The target is Immunity protein 35 from Spirosoma, possibly a single domain of it.

Target sequence: MRYIVVFAQQEIGYAVGFDNTSDAHDFLFWGYEEYDLVPYGIFDALTGEVWPYEHRGERISDVDDQIISRTALDYLKAAIRHTT

Starting minibinder sequence: HRLTLKEKIAKLHREIARFADVITELAKDMGLENADELRKKIHEYIESKPDGSPYDVFAQVYKMLAAELSPPVLAYLNEMAAEMYKLIDRILSQ

Structure prediction before any mutation:
Amino acid sequence: MRYIVVFAQQEIGYAVGFDNTSDAHDFLFWGYEEYDLVPYGIFDALTGEVWPYEHRGERISDVDDQIISRTALDYLKAAIRHTT
Amino acid sequence: HRLTLKEKIAKLHREIARFADVITELAKDMGLENADELRKKIHEYIESKPDGSPYDVFAQVYKMLAAELSPPVLAYLNEMAAEMYKLIDRILSQ
């Protein structure tokens, strides 16, 4: 998994991995539109880049990029432990 | 605007360095004691090869990482190595 989306629900941070940007963005888009998901952004584990989420051109959250990357890395660490 | 070959090489060297940062941070989180030293050595290697082919630079960075990584991090490196080769191919073909 290359793209890790980071979000909050009820003030609790979560992450989930995707193989492509379209699925990652769609998860955050519909999570914000249809559910009580607060989208933070996407971490690209190949490039180390953080893409803060923008909904219809407007940034939804002011969460620090380092919180996005740290949350994504914590998820990734947990995920790869269970595959060995 | 379109990138020159020199600009593509520099961009890919930066992308390889950032990828190494992700892998070494993950390894640090999982207990590799010398992860910061490994990261530093990788950056020094990349900087020593400003005109180096991204294929050759990544191959050497991969070897440096693989020599130090625990099995779960190495398995992830191997998965992501395929993505890095795709990125190199894509940028050089632009």

All structures are computer models, and their effects on binding are predicted rather than measured.

## Trial 1

L26Y and Y76M together are expected to weaken binding greatly. In the starting design, binder Leu26 rests against target Leu76 and Lys77, while binder Tyr76 contacts target Leu76 and Ile80 and hydrogen-bonds to the Met1 backbone. Methionine lacks the hydroxyl for that bond, but the variant cannot be placed reliably, so the cause is uncertain. The starting design remains the current lead.

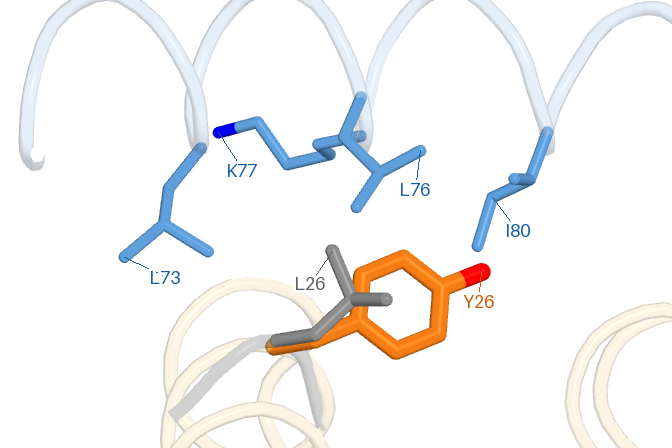
L26Y overlaid on the earlier pose, with the old side chain gray, the new one orange and target Leu73, Leu76, Lys77 and Ile80 blue. Each close-up shows one of several predicted models, with close polar atoms joined by dashes; the description keeps to bonds found in a majority of the models.

## Trial 2

Once F19Y, E25D and E79R are introduced, the binder is predicted to bind far more loosely. No dependable complex emerges. The mutations may disturb binder Phe19 on target Leu46, the salt bridge from binder Glu25 to target Arg70, or the hydrogen bond from binder Glu79 to target Met1.

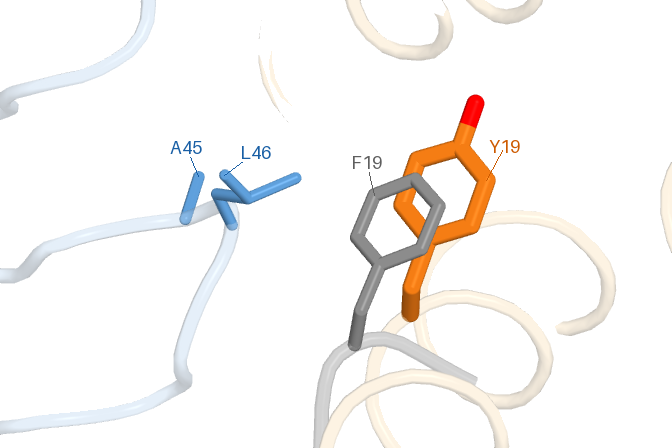
F19Y beside target Ala45 and Leu46.

## Trial 3

The V22M/L26F/M84I variant is predicted to engage the target about as strongly as the current lead, and is not kept. Binder Met22 and Phe26 both reach target Leu73, and binder Ile84 still meets target Leu46. Lost salt bridges to target Glu49 and Arg70 may offset the added packing and new hydrogen bonds from binder Arg18.

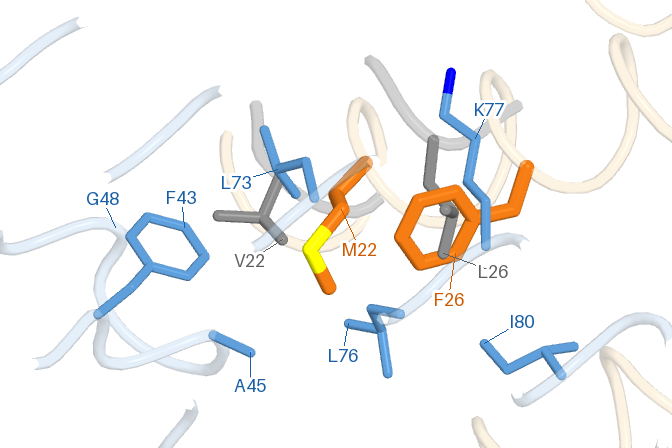
L26F and V22M among target Ala45, Leu73, Leu76, Lys77 and Ile80.

## Trial 4

V73L and M84Y leave the design a weaker predicted binder. Binder position 73 still only grazes target Ile80, and binder Tyr84 contacts target Leu46 as methionine did. Some packing on target Ala45, Thr47 and Arg81 is lost elsewhere, suggesting that the larger side chains shift the binder.

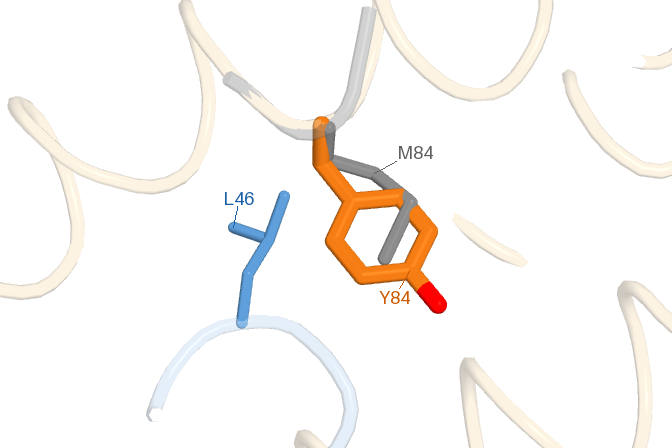
M84Y next to target Leu46.

## Trial 5

The expectation is that E25F with V73S weakens binding sharply. Binder Phe25 lies against target Arg70, Leu73 and Lys77 but cannot form glutamate's salt bridge, while binder position 73 stays peripheral. Binder Asp29 switches to target Lys77 and Arg81, so Arg70 loses both acidic partners, a plausible cost.

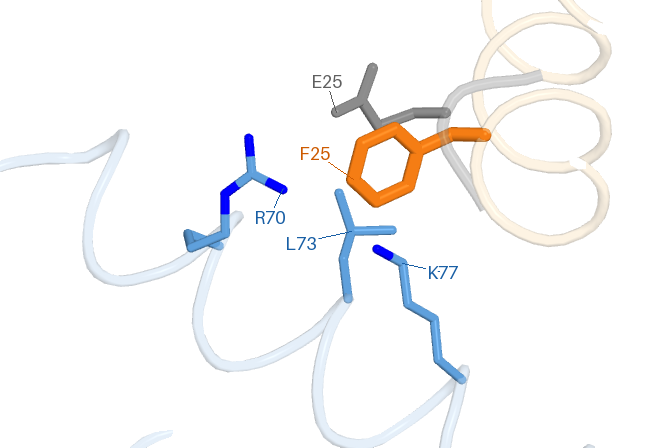
E25F with target Arg70, Leu73 and Lys77.

## Trial 6

With R18H and P71L in place, the binder is predicted to bind much as before, and the current lead stands. Binder His18 hardly reaches target Thr47 and lacks arginine's salt bridge to target Glu49, which suggests that the bridge is dispensable. Binder position 71 makes no consistent contact in either form.

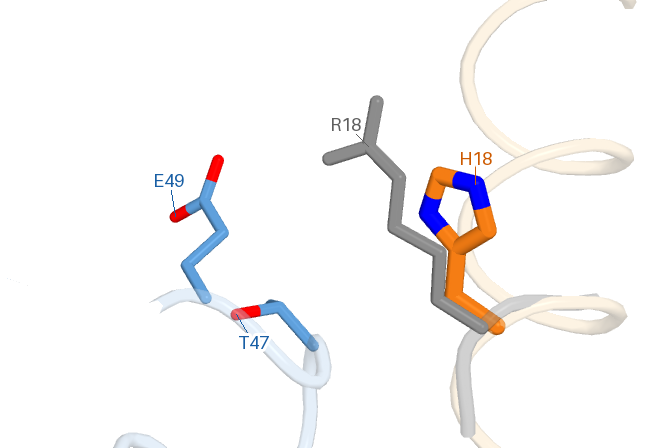
R18H near target Thr47 and Glu49.

## Trial 7

The V22S/D29R/M30Q variant is computed to engage the target far less strongly than the current lead. Its placement is unresolved. Polar side chains replace binder Val22 and Met30, which covered target Ala45, Lys77, Ile80 and Arg81. Binder Arg29 may also repel target Arg70, which aspartate attracted.

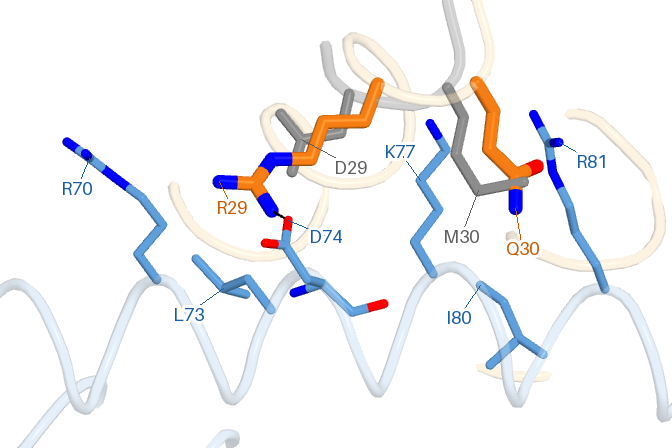
D29R and M30Q with target Arg70, Lys77, Ile80 and Arg81.

## Trial 8

D29Q and P72Q make for a much weaker predicted binder. Binder position 29 loses its salt bridge to target Arg70 and now only brushes Met1 and Ile80. Binder position 72 moves from target Thr84 to Phe43 and Gly48. Such different partners suggest that the whole binder has been repositioned.

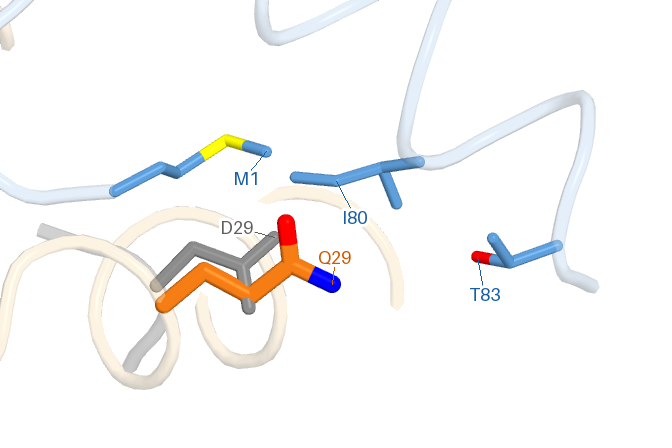
D29Q near target Met1, Ile80 and Thr83, with the old binder overlaid on the new pose.

## Trial 9

L26R, Y76F and L87V are expected to weaken binding severely. No reliable arrangement is found, and any of the three could contribute. They put a charge beside target Leu76, remove the hydroxyl that can bond to target Met1, and shorten a side chain resting on target Leu46.

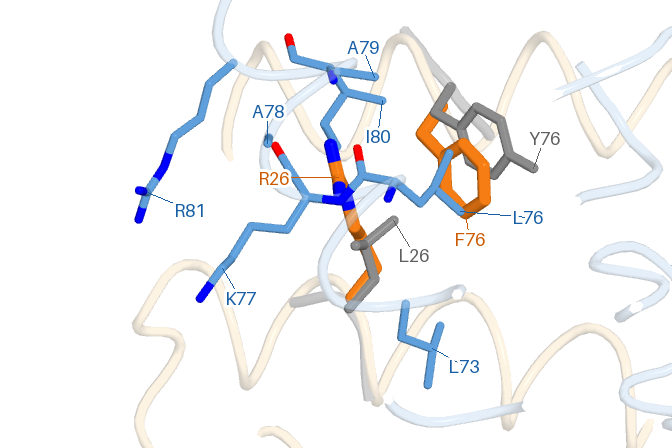
Y76F and L26R overlaid on the earlier pose, with target Leu73, Leu76, Lys77 and Ile80.

## Trial 10

Once E15D and E44A are made, the binder is predicted to bind more tightly, and this variant becomes the current lead. Binder Asp15, like glutamate, touches target Thr47 near the like-charged Glu49, and binder Ala44 has no stable target contact. Binder Arg18 loses its bridge to target Glu49. These contacts do not explain the gain.

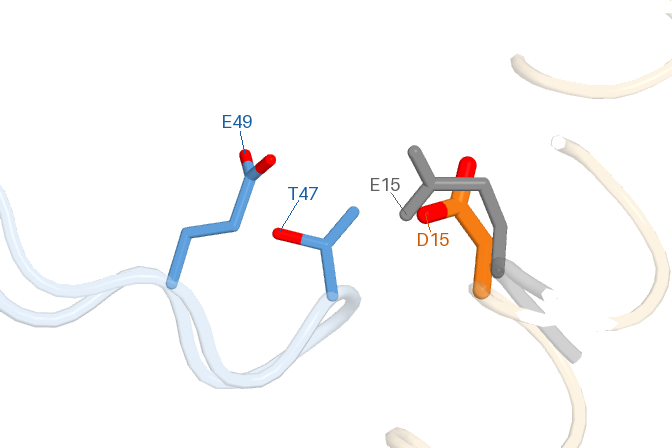
E15D beside target Thr47 and Glu49.

## Trial 11

The P72S/E83V variant is modelled as engaging the target less strongly than the current lead. Binder Ser72 keeps proline's contact with target Thr84, but binder Val83 only skims target Arg2 and Leu46. Valine may be too short to pack on Leu46 as glutamate did, and it offers no charge to complement Arg2.

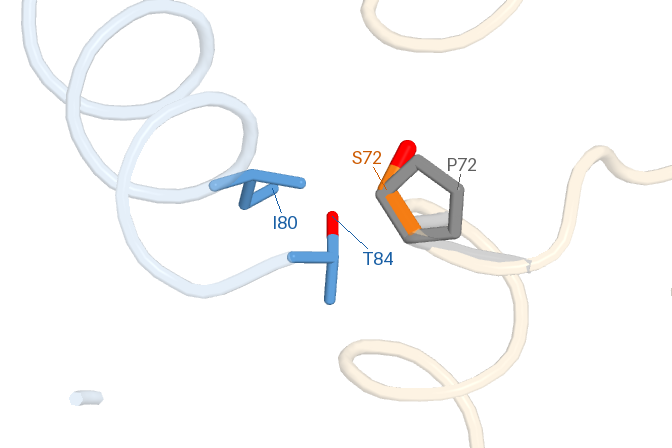
P72S with target Ile80 and Thr84.

## Trial 12

L26Y and L87F leave a far weaker predicted binder. Rings replace the binder leucines that met target Leu76, Lys77 and Leu46, and no trustworthy pose results. Both variants containing L26Y fare badly, hinting that tyrosine fits poorly there, although neither isolates it.

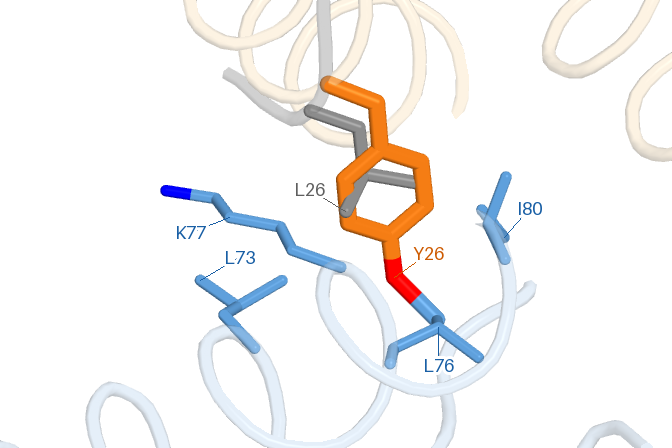
L26Y among target Leu73, Leu76, Lys77 and Ile80.

## Trial 13

The prediction is that R18L, Y76I and E83K greatly weaken binding. The bound geometry is uncertain. Binder Leu18 replaces a polar neighbour of target Thr47, binder Ile76 cannot reproduce tyrosine's hydrogen bond to target Met1, and binder Lys83 may repel target Arg2.

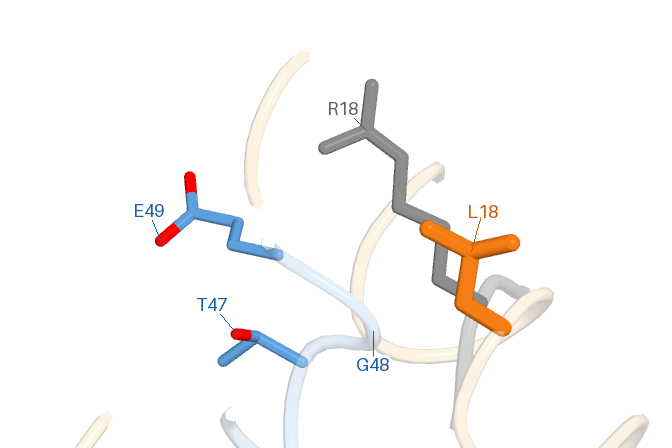
R18L near target Thr47, Gly48 and Glu49.

## Trial 14

With I9T and R18N introduced, the binder is predicted to hold the target more tightly, and both mutations are carried forward. Where binder Arg18 simply leaned on target Thr47, Asn18 hydrogen-bonds to its backbone, suggesting that a short amide suits this loop. Binder Val22 and Glu25 gain packing on target Leu73 and Lys77, respectively, while binder Met30 leaves target Ile80. Binder Thr9 makes no lasting contact but could contribute indirectly.

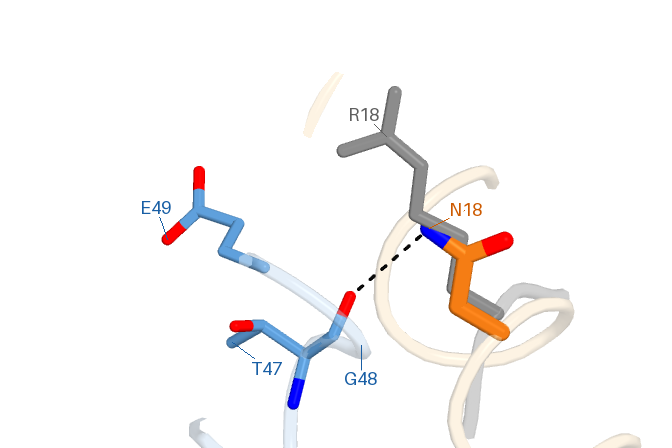
R18N beside target Thr47, Gly48 and Glu49.

## Trial 15

The V22I/E79Y/M80F variant is predicted to engage the target much less strongly than the current lead. Binder Ile22 contacts target Phe43 and Ala45 in place of Leu73, while binder Phe80 loses methionine's contact with Ala45. Binder positions 76 and 79 both lose their hydrogen bonds to the target Met1 backbone, which may account for the decline.

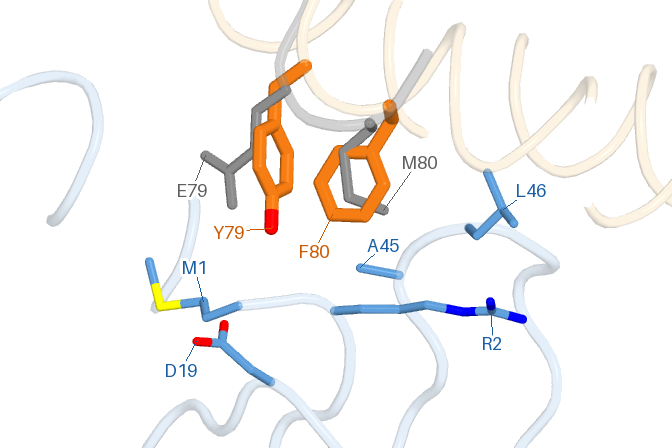
M80F and E79Y with target Met1, Arg2, Asp19, Ala45 and Leu46.

## Trial 16

D15M, D29Q and M84W yield a much poorer predicted binder. Binder Gln29 gives up aspartate's salt bridge to target Arg81, and binder Glu25 loses its bridge to target Lys77. Binder Met15 scarcely meets target Thr47, although binder Trp84 stays on target Leu46. Lost charge pairing along the target helix is a likely contributor.

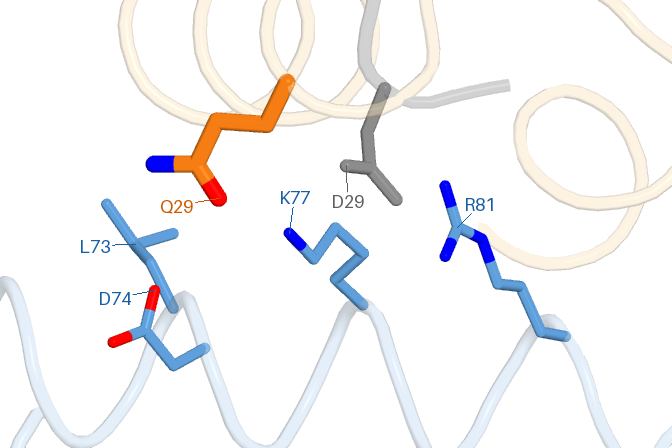
D29Q near target Leu73, Asp74, Lys77 and Arg81.

## Trial 17

E25Q, Y76F and M80D are expected to reduce binding drastically. Modelling settles on no clear complex. The binder loses a charge that paired with target Lys77 and the hydroxyl available to target Met1. Binder Asp80 would also put a charge where methionine covered the nonpolar target Ala45 and Leu46, which is probably costly.

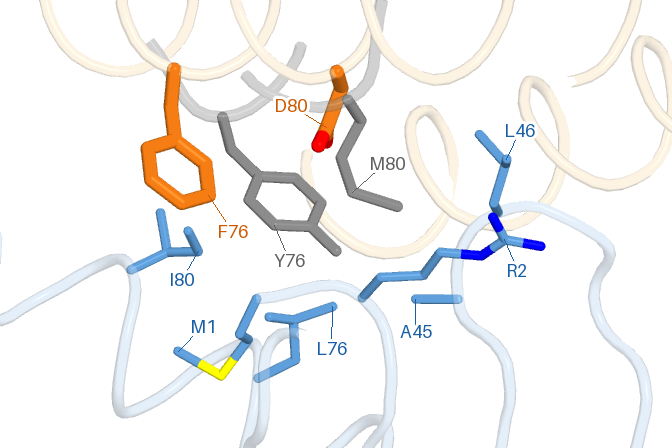
Y76F and M80D overlaid on the earlier pose, with target Met1, Arg2, Ala45, Leu46, Leu76 and Ile80.

## Trial 18

Once D15Y, V22I and A82P are in place, the binder is predicted to bind more tightly, and the variant becomes the current lead. Binder Tyr15 keeps the contact with target Thr47 and adds packing and a hydrogen bond to Glu49, which aspartate would tend to repel. Binder Ile22 spans target Phe43, Ala45 and Leu73, where valine met only Leu73. Either change could underlie the gain. Binder Pro82 has no regular target contact and would ordinarily strain a helix, so it may merely be tolerated.

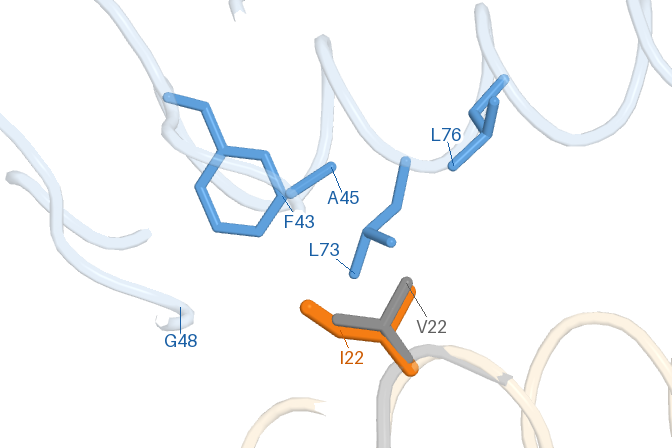
V22I among target Phe43, Ala45 and Leu73.

## Trial 19

The L3M/I22V/M30Q variant is computed to engage the target about as strongly as the current lead, which is retained. Binder Val22 keeps target Phe43 and Leu73 but loses Ala45, binder Gln30 only brushes target Ile80 and Arg81, and binder Met3 forms no persistent contact. Neither Ile22 nor Met30 therefore appears essential in this background.

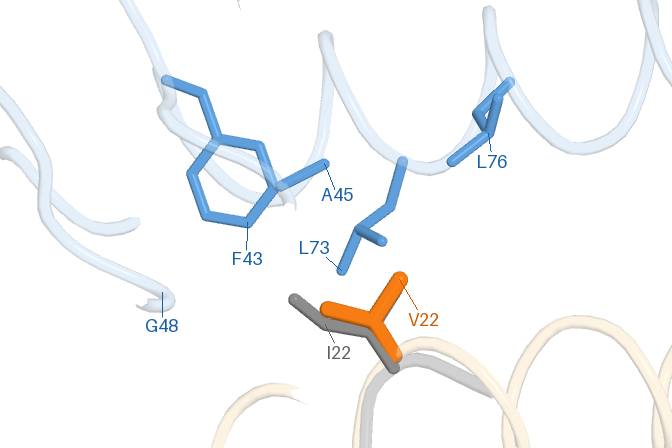
I22V among target Phe43, Ala45 and Leu73.

## Final design and target preferences

The best design is the trial 18 variant, predicted to bind far better than the start. It carries I9T, E15Y, R18N, V22I, E44A and A82P.

Final sequence: HRLTLKEKTAKLHRYIANFADIITELAKDMGLENADELRKKIHAYIESKPDGSPYDVFAQVYKMLAAELSPPVLAYLNEMAPEMYKLIDRILSQ

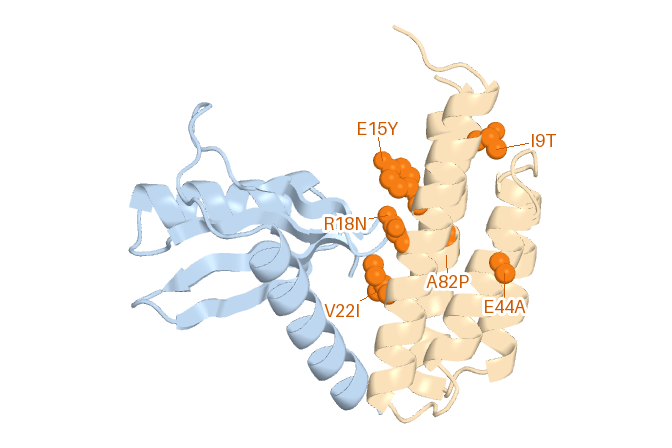
The final complex, with the target pale blue, the binder pale orange and side chains that differ from the start as orange spheres.

The predictions favor an interface carried by the binder's first and fourth helices. Nonpolar binder residues Phe19, Met80, Met84 and Leu87 surround target Leu46, while binder Ile22 and Leu26 cover target Phe43, Ala45, Leu73, Leu76 and Ile80. Beside this patch, neutral hydrogen-bonding side chains at binder positions 15 and 18, here tyrosine and asparagine, suit target Glu49 and Thr47.

The models also favor acids at binder positions 25 and 29, facing target Arg70, Lys77 and Arg81, and at binder position 83, facing target Arg2. Binder Tyr76 and Glu79 supply hydrogen bonds to the target Met1 backbone.

The predictions argue against removing those acids or hydrogen bonds, placing charge at binder positions 26 or 80, and using tyrosine at position 26. Because every trial combines mutations, these preferences for individual positions remain inferences.